Side-chain replacements in a minibinder against a Desulfovibrio FliL protein

The target was a flagellar basal body-associated FliL family protein from Desulfovibrio, with the sequence: GAAQQSPPAGARIERQSDLPRSSGMVLPLPPVTVNLSDPGGRRYLKLGMEVEVNADVSAELKAHSARIRDAVIMLLAGKSYGDISTPDGKVLLKAEIAARLNQILGAQRVVRVYLTDFVVE

The binder was a 69-residue helical minibinder that began as: DEERRIRDELEDLVDLIYTQVIDKFEDEKKKKELVRLFRKLIKAILRGEKYEEIDALLEKIAKMIEEVQ

This is the structural model for those sequences.
Amino acid sequence: GAAQQSPPAGARIERQSDLPRSSGMVLPLPPVTVNLSDPGGRRYLKLGMEVEVNADVSAELKAHSARIRDAVIMLLAGKSYGDISTPDGKVLLKAEIAARLNQILGAQRVVRVYLTDFVVE
Amino acid sequence: DEERRIRDELEDLVDLIYTQVIDKFEDEKKKKELVRLFRKLIKAILRGEKYEEIDALLEKIAKMIEEVQ
């Protein structure tokens, strides 16, 4: 089965999806370091992120940096390494982060989260 | 490249469903269960599972959404 009728279909004939959606400014977020809940010891995740946005919210992201950091830490606190180390776990994590950022911003500004650094020590 | 395009399209779909449907649930227990099913769906799609399995997961997710009203 081809891609299974999954959904969104790439409208291959309309490769315009490569074009700019992009109003598509990408902004860095400050990195976050969190303790993972591993039974065998203390492991840390160093998470680097960038966000693709549909408007220049760089001032707002900076103004809310503590709330953003707290939201990401709280989100990860409910997860094990096994929850986030797999491709499906990362896809879900990116969606969860985007949702929290948009809640903090009060509008749908973040269109994609990129995990630019994912290091476990 | 086809795999990367499928991944990108899946991520767009997941972002949409999560933000427009799942994240709006206020019942944390139902939200957790829905997220769990949603993660199974994501995994099935990434693995290229049979359409029957994907359809069954979609049906379960749709039913839980209806139960929350």

The site lay mainly on a helical stretch of the target from G82 to N102, together with nearby loop and strand residues from Q108 to R112. It offered nonpolar surface at V91, L92, A95 and A99, acidic groups at D83, D88 and E96, and basic groups at K94, R100 and R112. All structures and binding changes were computed by a model assessing predicted interfaces, and none was measured. Each round modified the best design so far, called the incumbent, and replacements always refer to the binder.

Round 1 introduced E9D/Y51W, in helices 1 and 3, where neither original residue made steady contact with the target. The variant ranked worse than the starting design. It could not be placed reliably on the target, and the original contacts did not explain the loss.

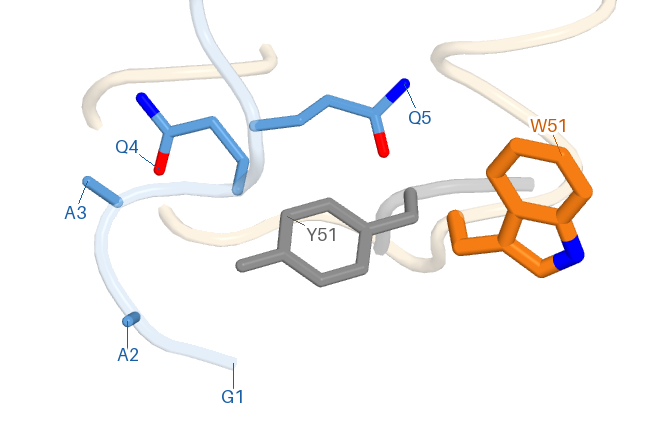
Binder Y51W overlaid on the earlier pose near target residues G1 to Q5, with the old side chain in gray, the new one in orange and the target in blue. Here and below, any dashes link polar atoms that lie close in one sampled model; the text follows the consensus of the predictions, so the two can differ.

Round 2 tested Y18F/K43M. Binder Y18 in helix 1 had rested against target L92, A95, E96 and A99, and K43 in helix 2 against target D88. Predicted affinity decreased. No dependable binding geometry emerged, and the loss of the tyrosine hydroxyl could not be separated from the loss of a positive charge beside an aspartate.

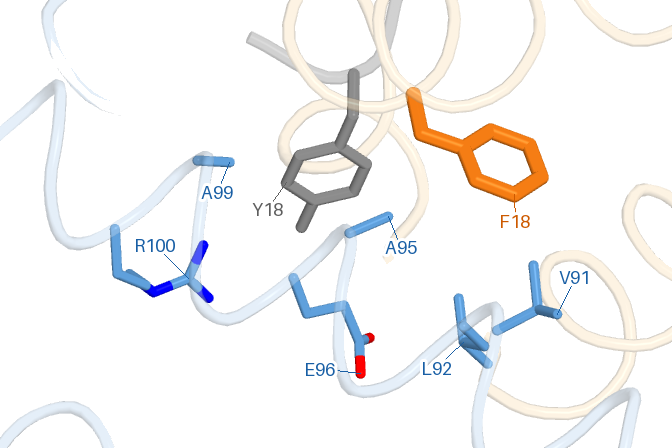
Binder Y18F with target V91, L92, A95, E96, A99 and R100.

Round 3 made E2H/D23K in helix 1. E2 had no regular partner, whereas D23 formed a salt bridge with target R100 and a hydrogen bond to target Q103. The predicted effect was strongly negative. The variant's placement was uncertain, but a lysine facing an arginine would plausibly have turned attraction into repulsion.

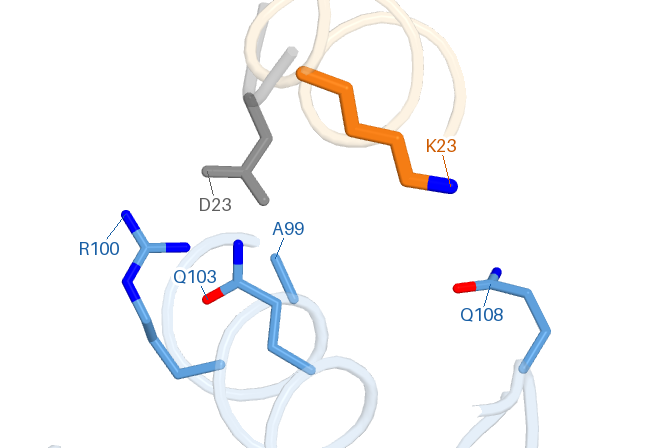
Binder D23K overlaid on the earlier pose, with target A99, R100, Q103 and Q108.

In round 4, K31I/L46Q altered helix 2, where K31 sat near the like charge of target R100 and L46 lay against target P87 and D88. This pair greatly underperformed in silico and gave no reliable complex. A polar amide may have suited the proline ring poorly, outweighing any relief of repulsion, although neither replacement was tested alone.

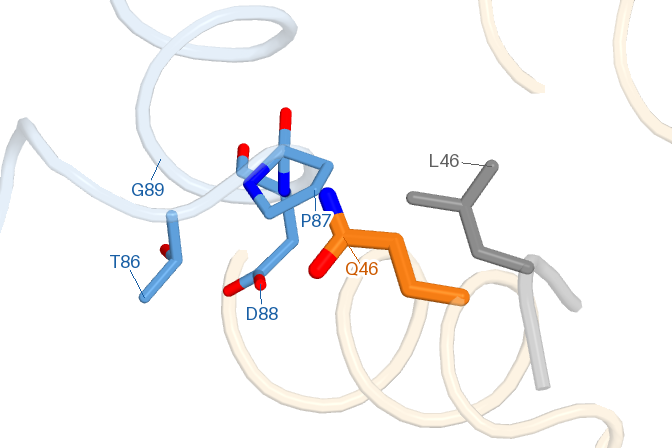
Binder L46Q overlaid on the earlier pose, with target T86, P87, D88 and G89.

Round 5 combined D23E/R39Q. Binder D23 paired with target R100 and Q103. R39, in helix 2, formed salt bridges with target D83 and D88, hydrogen-bonded to T86 and the D83 backbone, and touched L92. The ranking was essentially unchanged, so the starting design stayed. E23 kept only the bond to target Q103, while Q39 hydrogen-bonded to target D88 and still met L92. These neutral contacts may have partly made up for the missing salt bridges.

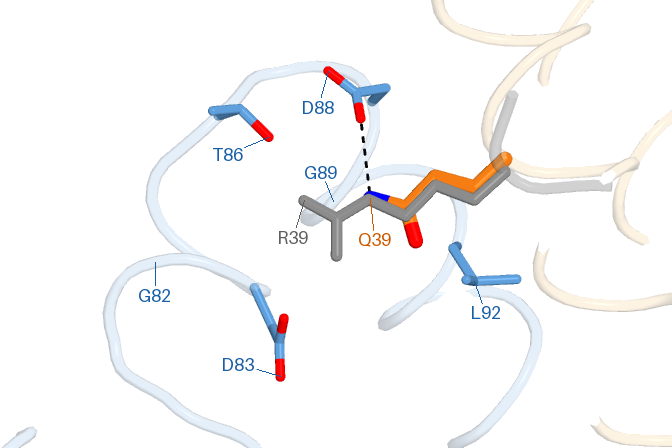
Binder R39Q with target G82, D83, T86, D88, G89 and L92.

Round 6 tried R7M/I54Q. R7 in helix 1 grazed target P87 and V91, and I54 in helix 3 had no persistent target contact. Predicted affinity stayed about level, and the pair was not kept. M7 only brushed target V91, and Q54 found no partner. The binder shifted and its D23 lost the salt bridge to target R100, without evident net cost in this arrangement.

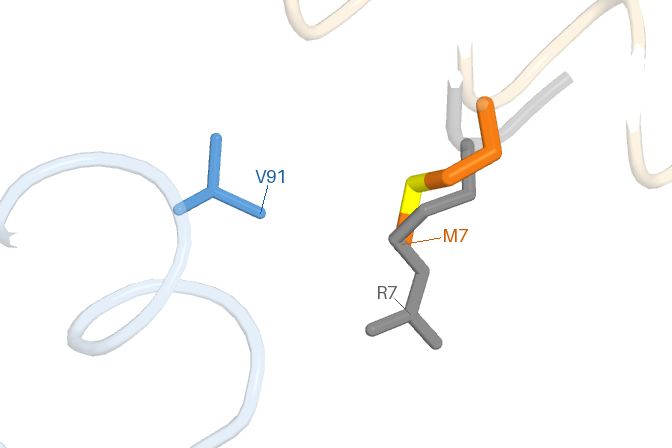
Binder R7M beside target V91, with the old binder overlaid on the new pose.

Round 7 introduced L13V/R39E, changing a helix 1 leucine without steady target contact and the arginine that engaged target D83 and D88. The variant ranked far worse, and its binding mode was unresolved. Since glutamine had been tolerated at position 39 in round 5, repulsion between the new carboxylate and the target aspartates was a likely cause, though L13V may have contributed.

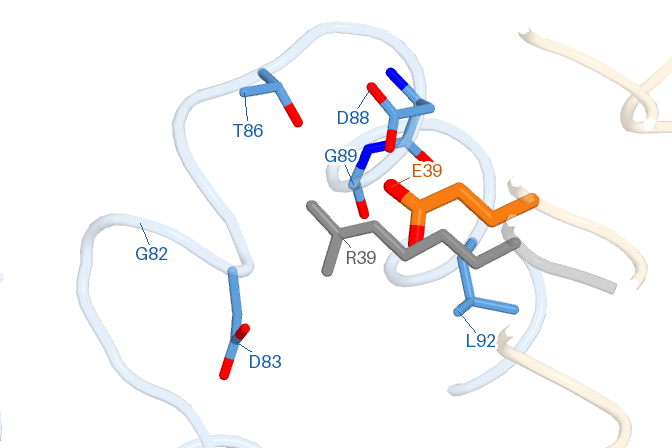
Binder R39E overlaid on the earlier pose, near target D83, T86, D88 and L92.

Round 8 examined Y18F alone, at the ring lying across target L92, A95, E96 and A99. Predicted affinity decreased sharply, and no trustworthy pose was obtained. The hydroxyl therefore appeared to matter, although no hydrogen bond had been identified to explain why.

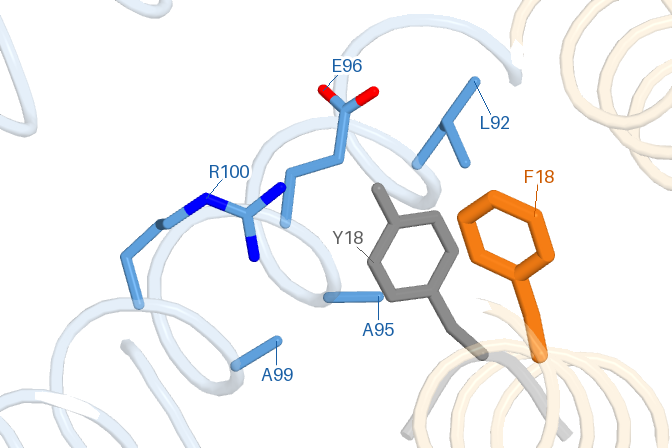
Binder Y18F overlaid on the earlier pose, with target L92, A95, E96, A99 and R100.

Round 9 made E11I/V14L in helix 1. Both original residues touched target V91, and E11 also formed salt bridges with target K94 and R112. The variant underperformed by a wide margin in silico. Its contacts could not be assigned with confidence, but isoleucine could not have supplied those charge pairs, and the larger leucine may have crowded target V91.

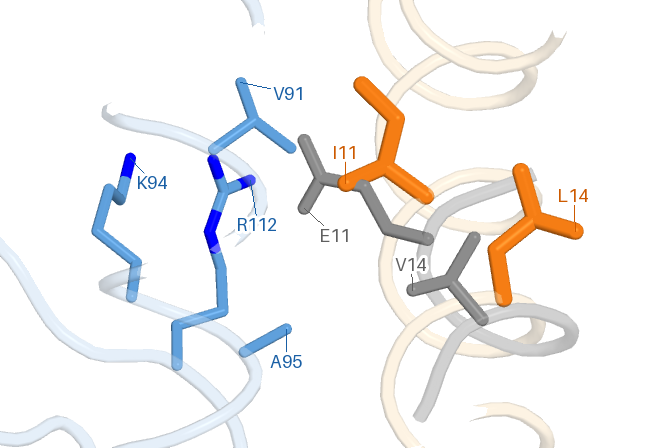
Binder E11I/V14L with target V91, K94, A95 and R112.

Round 10 tested D15Q, at a helix 1 aspartate whose only partner was target A95. The variant ranked better and became the incumbent. Q15 touched target A95 and A98 and hydrogen-bonded to the backbone of target V110, probably because glutamine reaches farther and can donate a hydrogen bond. Elsewhere, binder D8 came to rest on target R112, and binder Y18 lost contact with target L92.

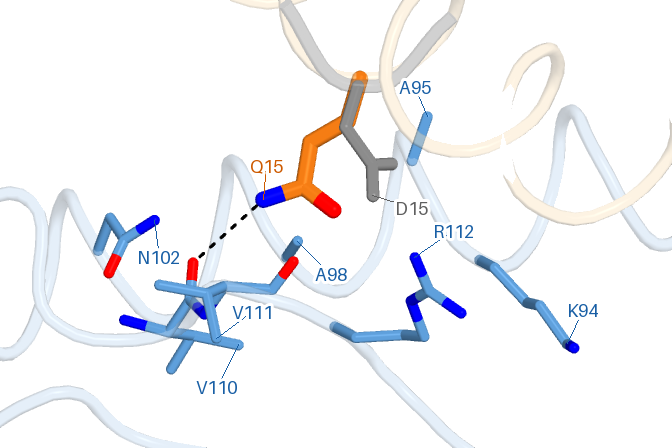
Binder D15Q near target K94, A95, A98, V110 and R112.

Round 11 added T19I/V35T to the design carrying Q15. T19 in helix 1 had lightly touched target A99 and Q108, and V35 in helix 2 had just reached target L92. The predicted effect was markedly negative. Nevertheless, I19 settled against target A99, and both T35 and Y18 met target L92. The added packing neither explained the decline nor showed which replacement caused it.

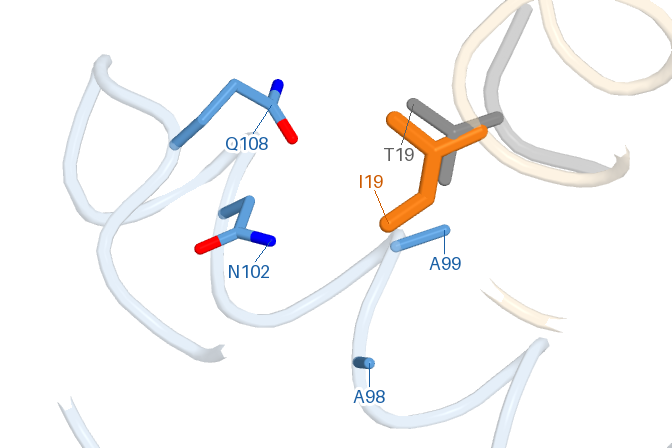
Binder T19I with target A98, A99, N102 and Q108.

Round 12 introduced R47D/K50P, in helix 2 and the following loop, at positions without steady target contact. The pair outperformed the incumbent in silico and was carried forward with Q15. Neither new residue engaged the target, so direct contacts offered no explanation. Proline may have stiffened the loop, or the lower net charge may have helped.

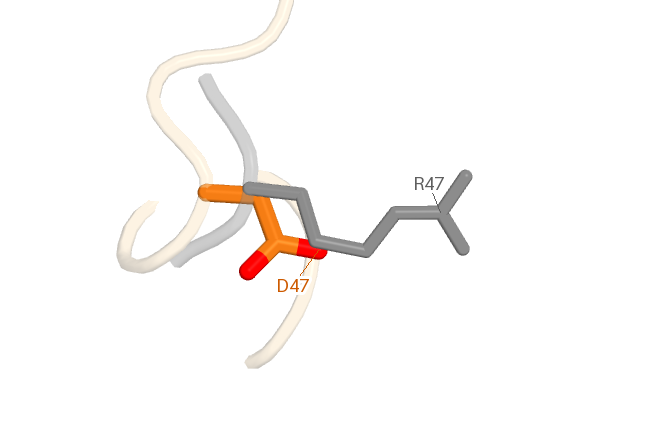
Binder R47D, with no target residue near enough to be drawn.

Round 13 made D23N, at the aspartate paired with target R100. Predicted affinity decreased substantially. N23 formed no salt bridge and only skimmed target Q103. Because asparagine is close to aspartate in size, the loss of negative charge was the likeliest reason.

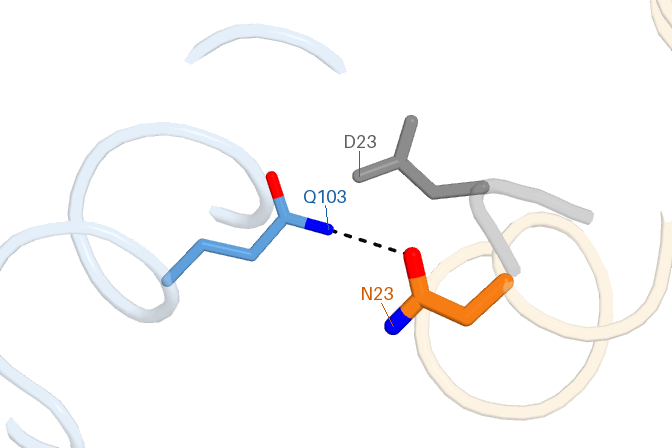
Binder D23N beside target Q103, with the old binder overlaid on the new pose.

In round 14, D23E/K43A changed the same aspartate and the lysine lying against target D88. The result ranked much worse. E23 hydrogen-bonded to target Q103 instead of pairing with R100, A43 still touched target D88, and binder I42 lost contact with target L92. The longer acid seemed poorly positioned for the salt bridge, but D23E had been tolerated alongside R39Q, so K43A or the different background may have accounted for much of the loss.

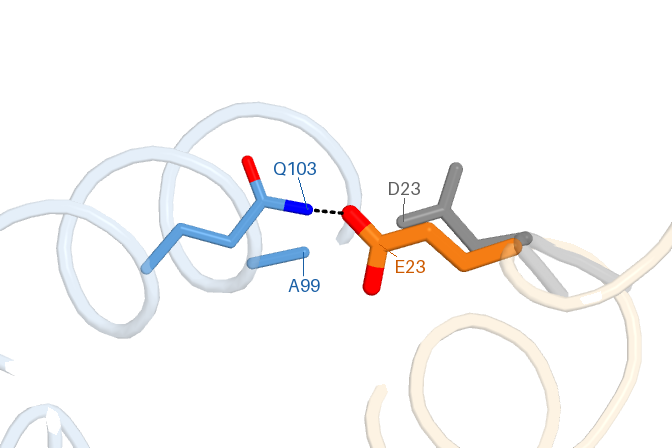
Binder D23E with target A99 and Q103, with the old binder overlaid on the new pose.

Round 15 tried R4K/Q15K in helix 1. R4 had no regular partner, while Q15 contacted target A95, A98 and the V110 backbone. The predicted effect was roughly neutral, and the incumbent was retained. K4 stayed unengaged, and K15 lay against target A98 and V111 while preserving the bond to V110. This suggested that a long hydrogen-bond donor suited position 15, whether charged or not.

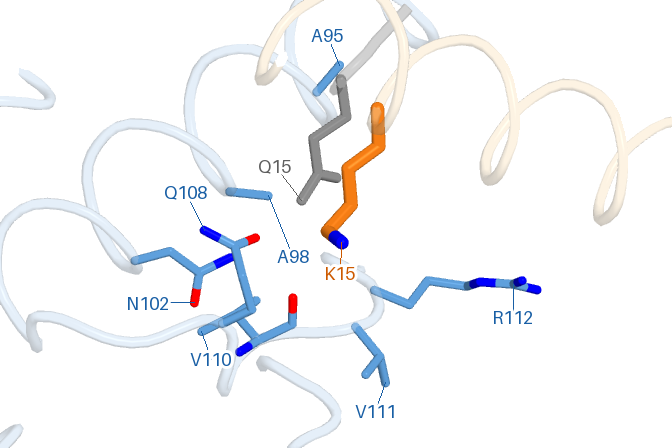
Binder Q15K near target A95, A98, V110, V111 and R112.

Round 16 applied Y18F to the current incumbent, in which the tyrosine covered target A95, E96 and A99. The variant underperformed in silico. F18 lay against target L92 and E96, and binder V14 exchanged target V91 for A95. The hydroxyl may thus have helped to position the ring over the target alanines, consistent with the earlier losses with phenylalanine.

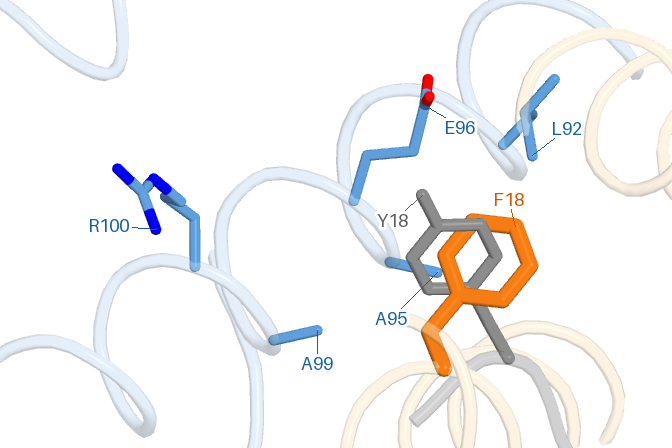
Binder Y18F with target L92, A95, E96, A99 and R100.

Round 17 tested E11A, at the glutamate that touched target V91 and formed salt bridges with target K94 and R112. A large decrease in predicted affinity followed. A11 retained only V91, and the binder moved. Its T19 gained contact with target A98, but its V14, Q15 and D23 lost their respective links to target V91, V110 and R100. Together with round 9, this suggested that E11 held helix 1 in register.

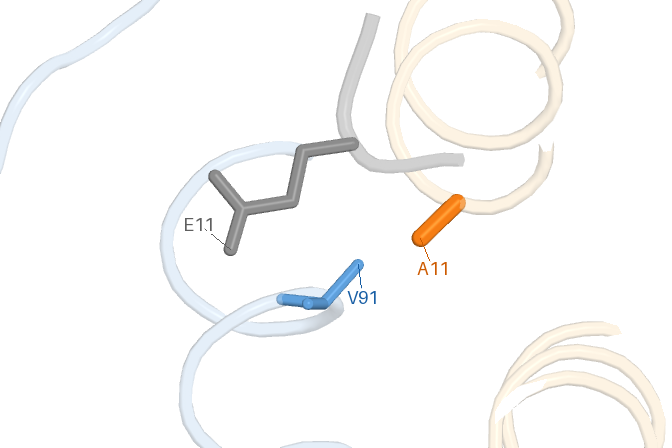
Binder E11A beside target V91, with the old binder overlaid on the new pose.

Round 18 combined D8I/V35T. D8 in helix 1 engaged target R112 through packing, a salt bridge and a backbone hydrogen bond, while V35 grazed target L92 and E96. Predicted affinity increased, and both replacements were kept. I8 scarcely reached target R112, whereas T35 sat against target L92. That closer contact, or isoleucine's greater preference for helices, may have outweighed the lost charge pair, but neither replacement could be credited alone.

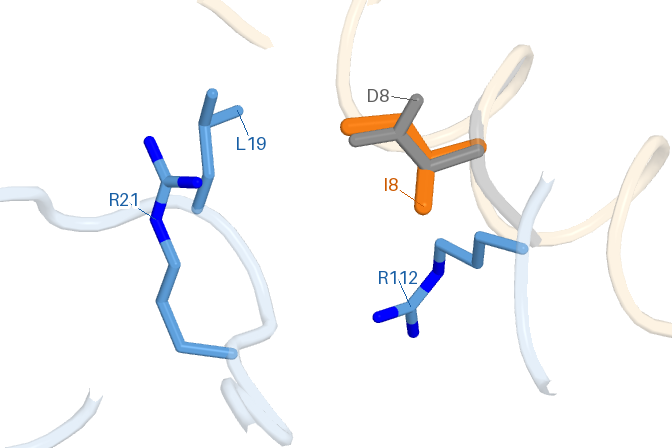
Binder D8I with target L19, R21 and R112.

Round 19 made T19I alone, where the threonine lightly brushed target A95, A99 and Q108. The variant ranked far worse than the incumbent. I19 again pressed against target A99, making it the probable source of the loss in round 11 as well. Extra bulk or the missing hydroxyl may have been responsible, but the contacts did not settle the matter.

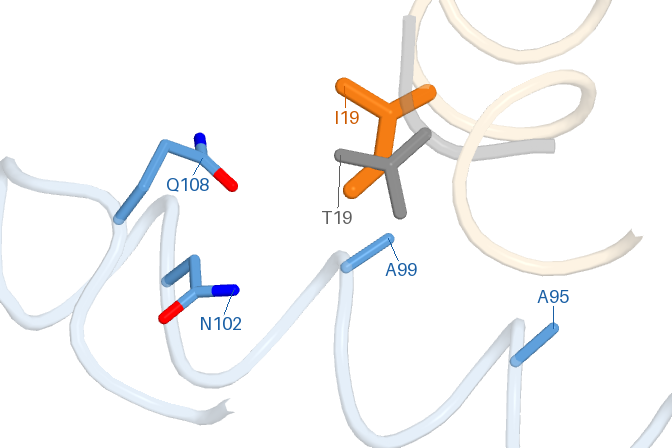
Binder T19I with target A95, A99, N102 and Q108.

The best design overall came from round 18 and carried D8I/D15Q/V35T/R47D/K50P. It ranked far better than the starting design, and its interface was predicted with confidence. Its sequence was: DEERRIRIELEDLVQLIYTQVIDKFEDEKKKKELTRLFRKLIKAILDGEPYEEIDALLEKIAKMIEEVQ

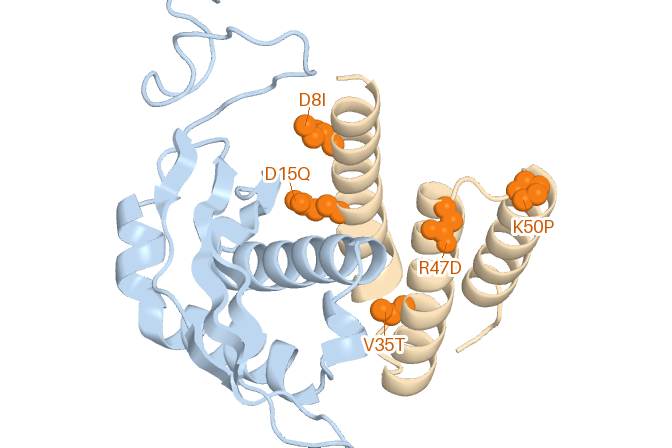
The final complex, with the target in pale blue, the binder in pale orange and the side chains that differ from the start as orange spheres.

Taken together, the predictions favored a binder that laid two helices over target V91, L92 and A95 and matched the surrounding charges. On helix 1, they favored glutamate at position 11 facing target K94, a long donor such as glutamine at 15 reaching the target V110 backbone, tyrosine at 18 across target A95, E96 and A99, threonine at 19, and aspartate at 23 facing target R100. Binder D12 paired with target R112 and binder V14 covered target V91, although neither was probed alone.

On helix 2, the preferred model placed R39 against target D83 and D88, with glutamine tolerated in one pairing, and set T35, I42, K43 and L46 along the target surface from P87 to L92. The predicted gains from D8I/V35T and R47D/K50P were established only as pairs. The predictions disfavored alanine at 11, phenylalanine at 18, isoleucine at 19 and asparagine at 23. Less directly, paired replacements argued against reversing the charge at 23 or 39 and against a polar residue at 46. Additional nonpolar contact was not in itself a guide to higher predicted affinity.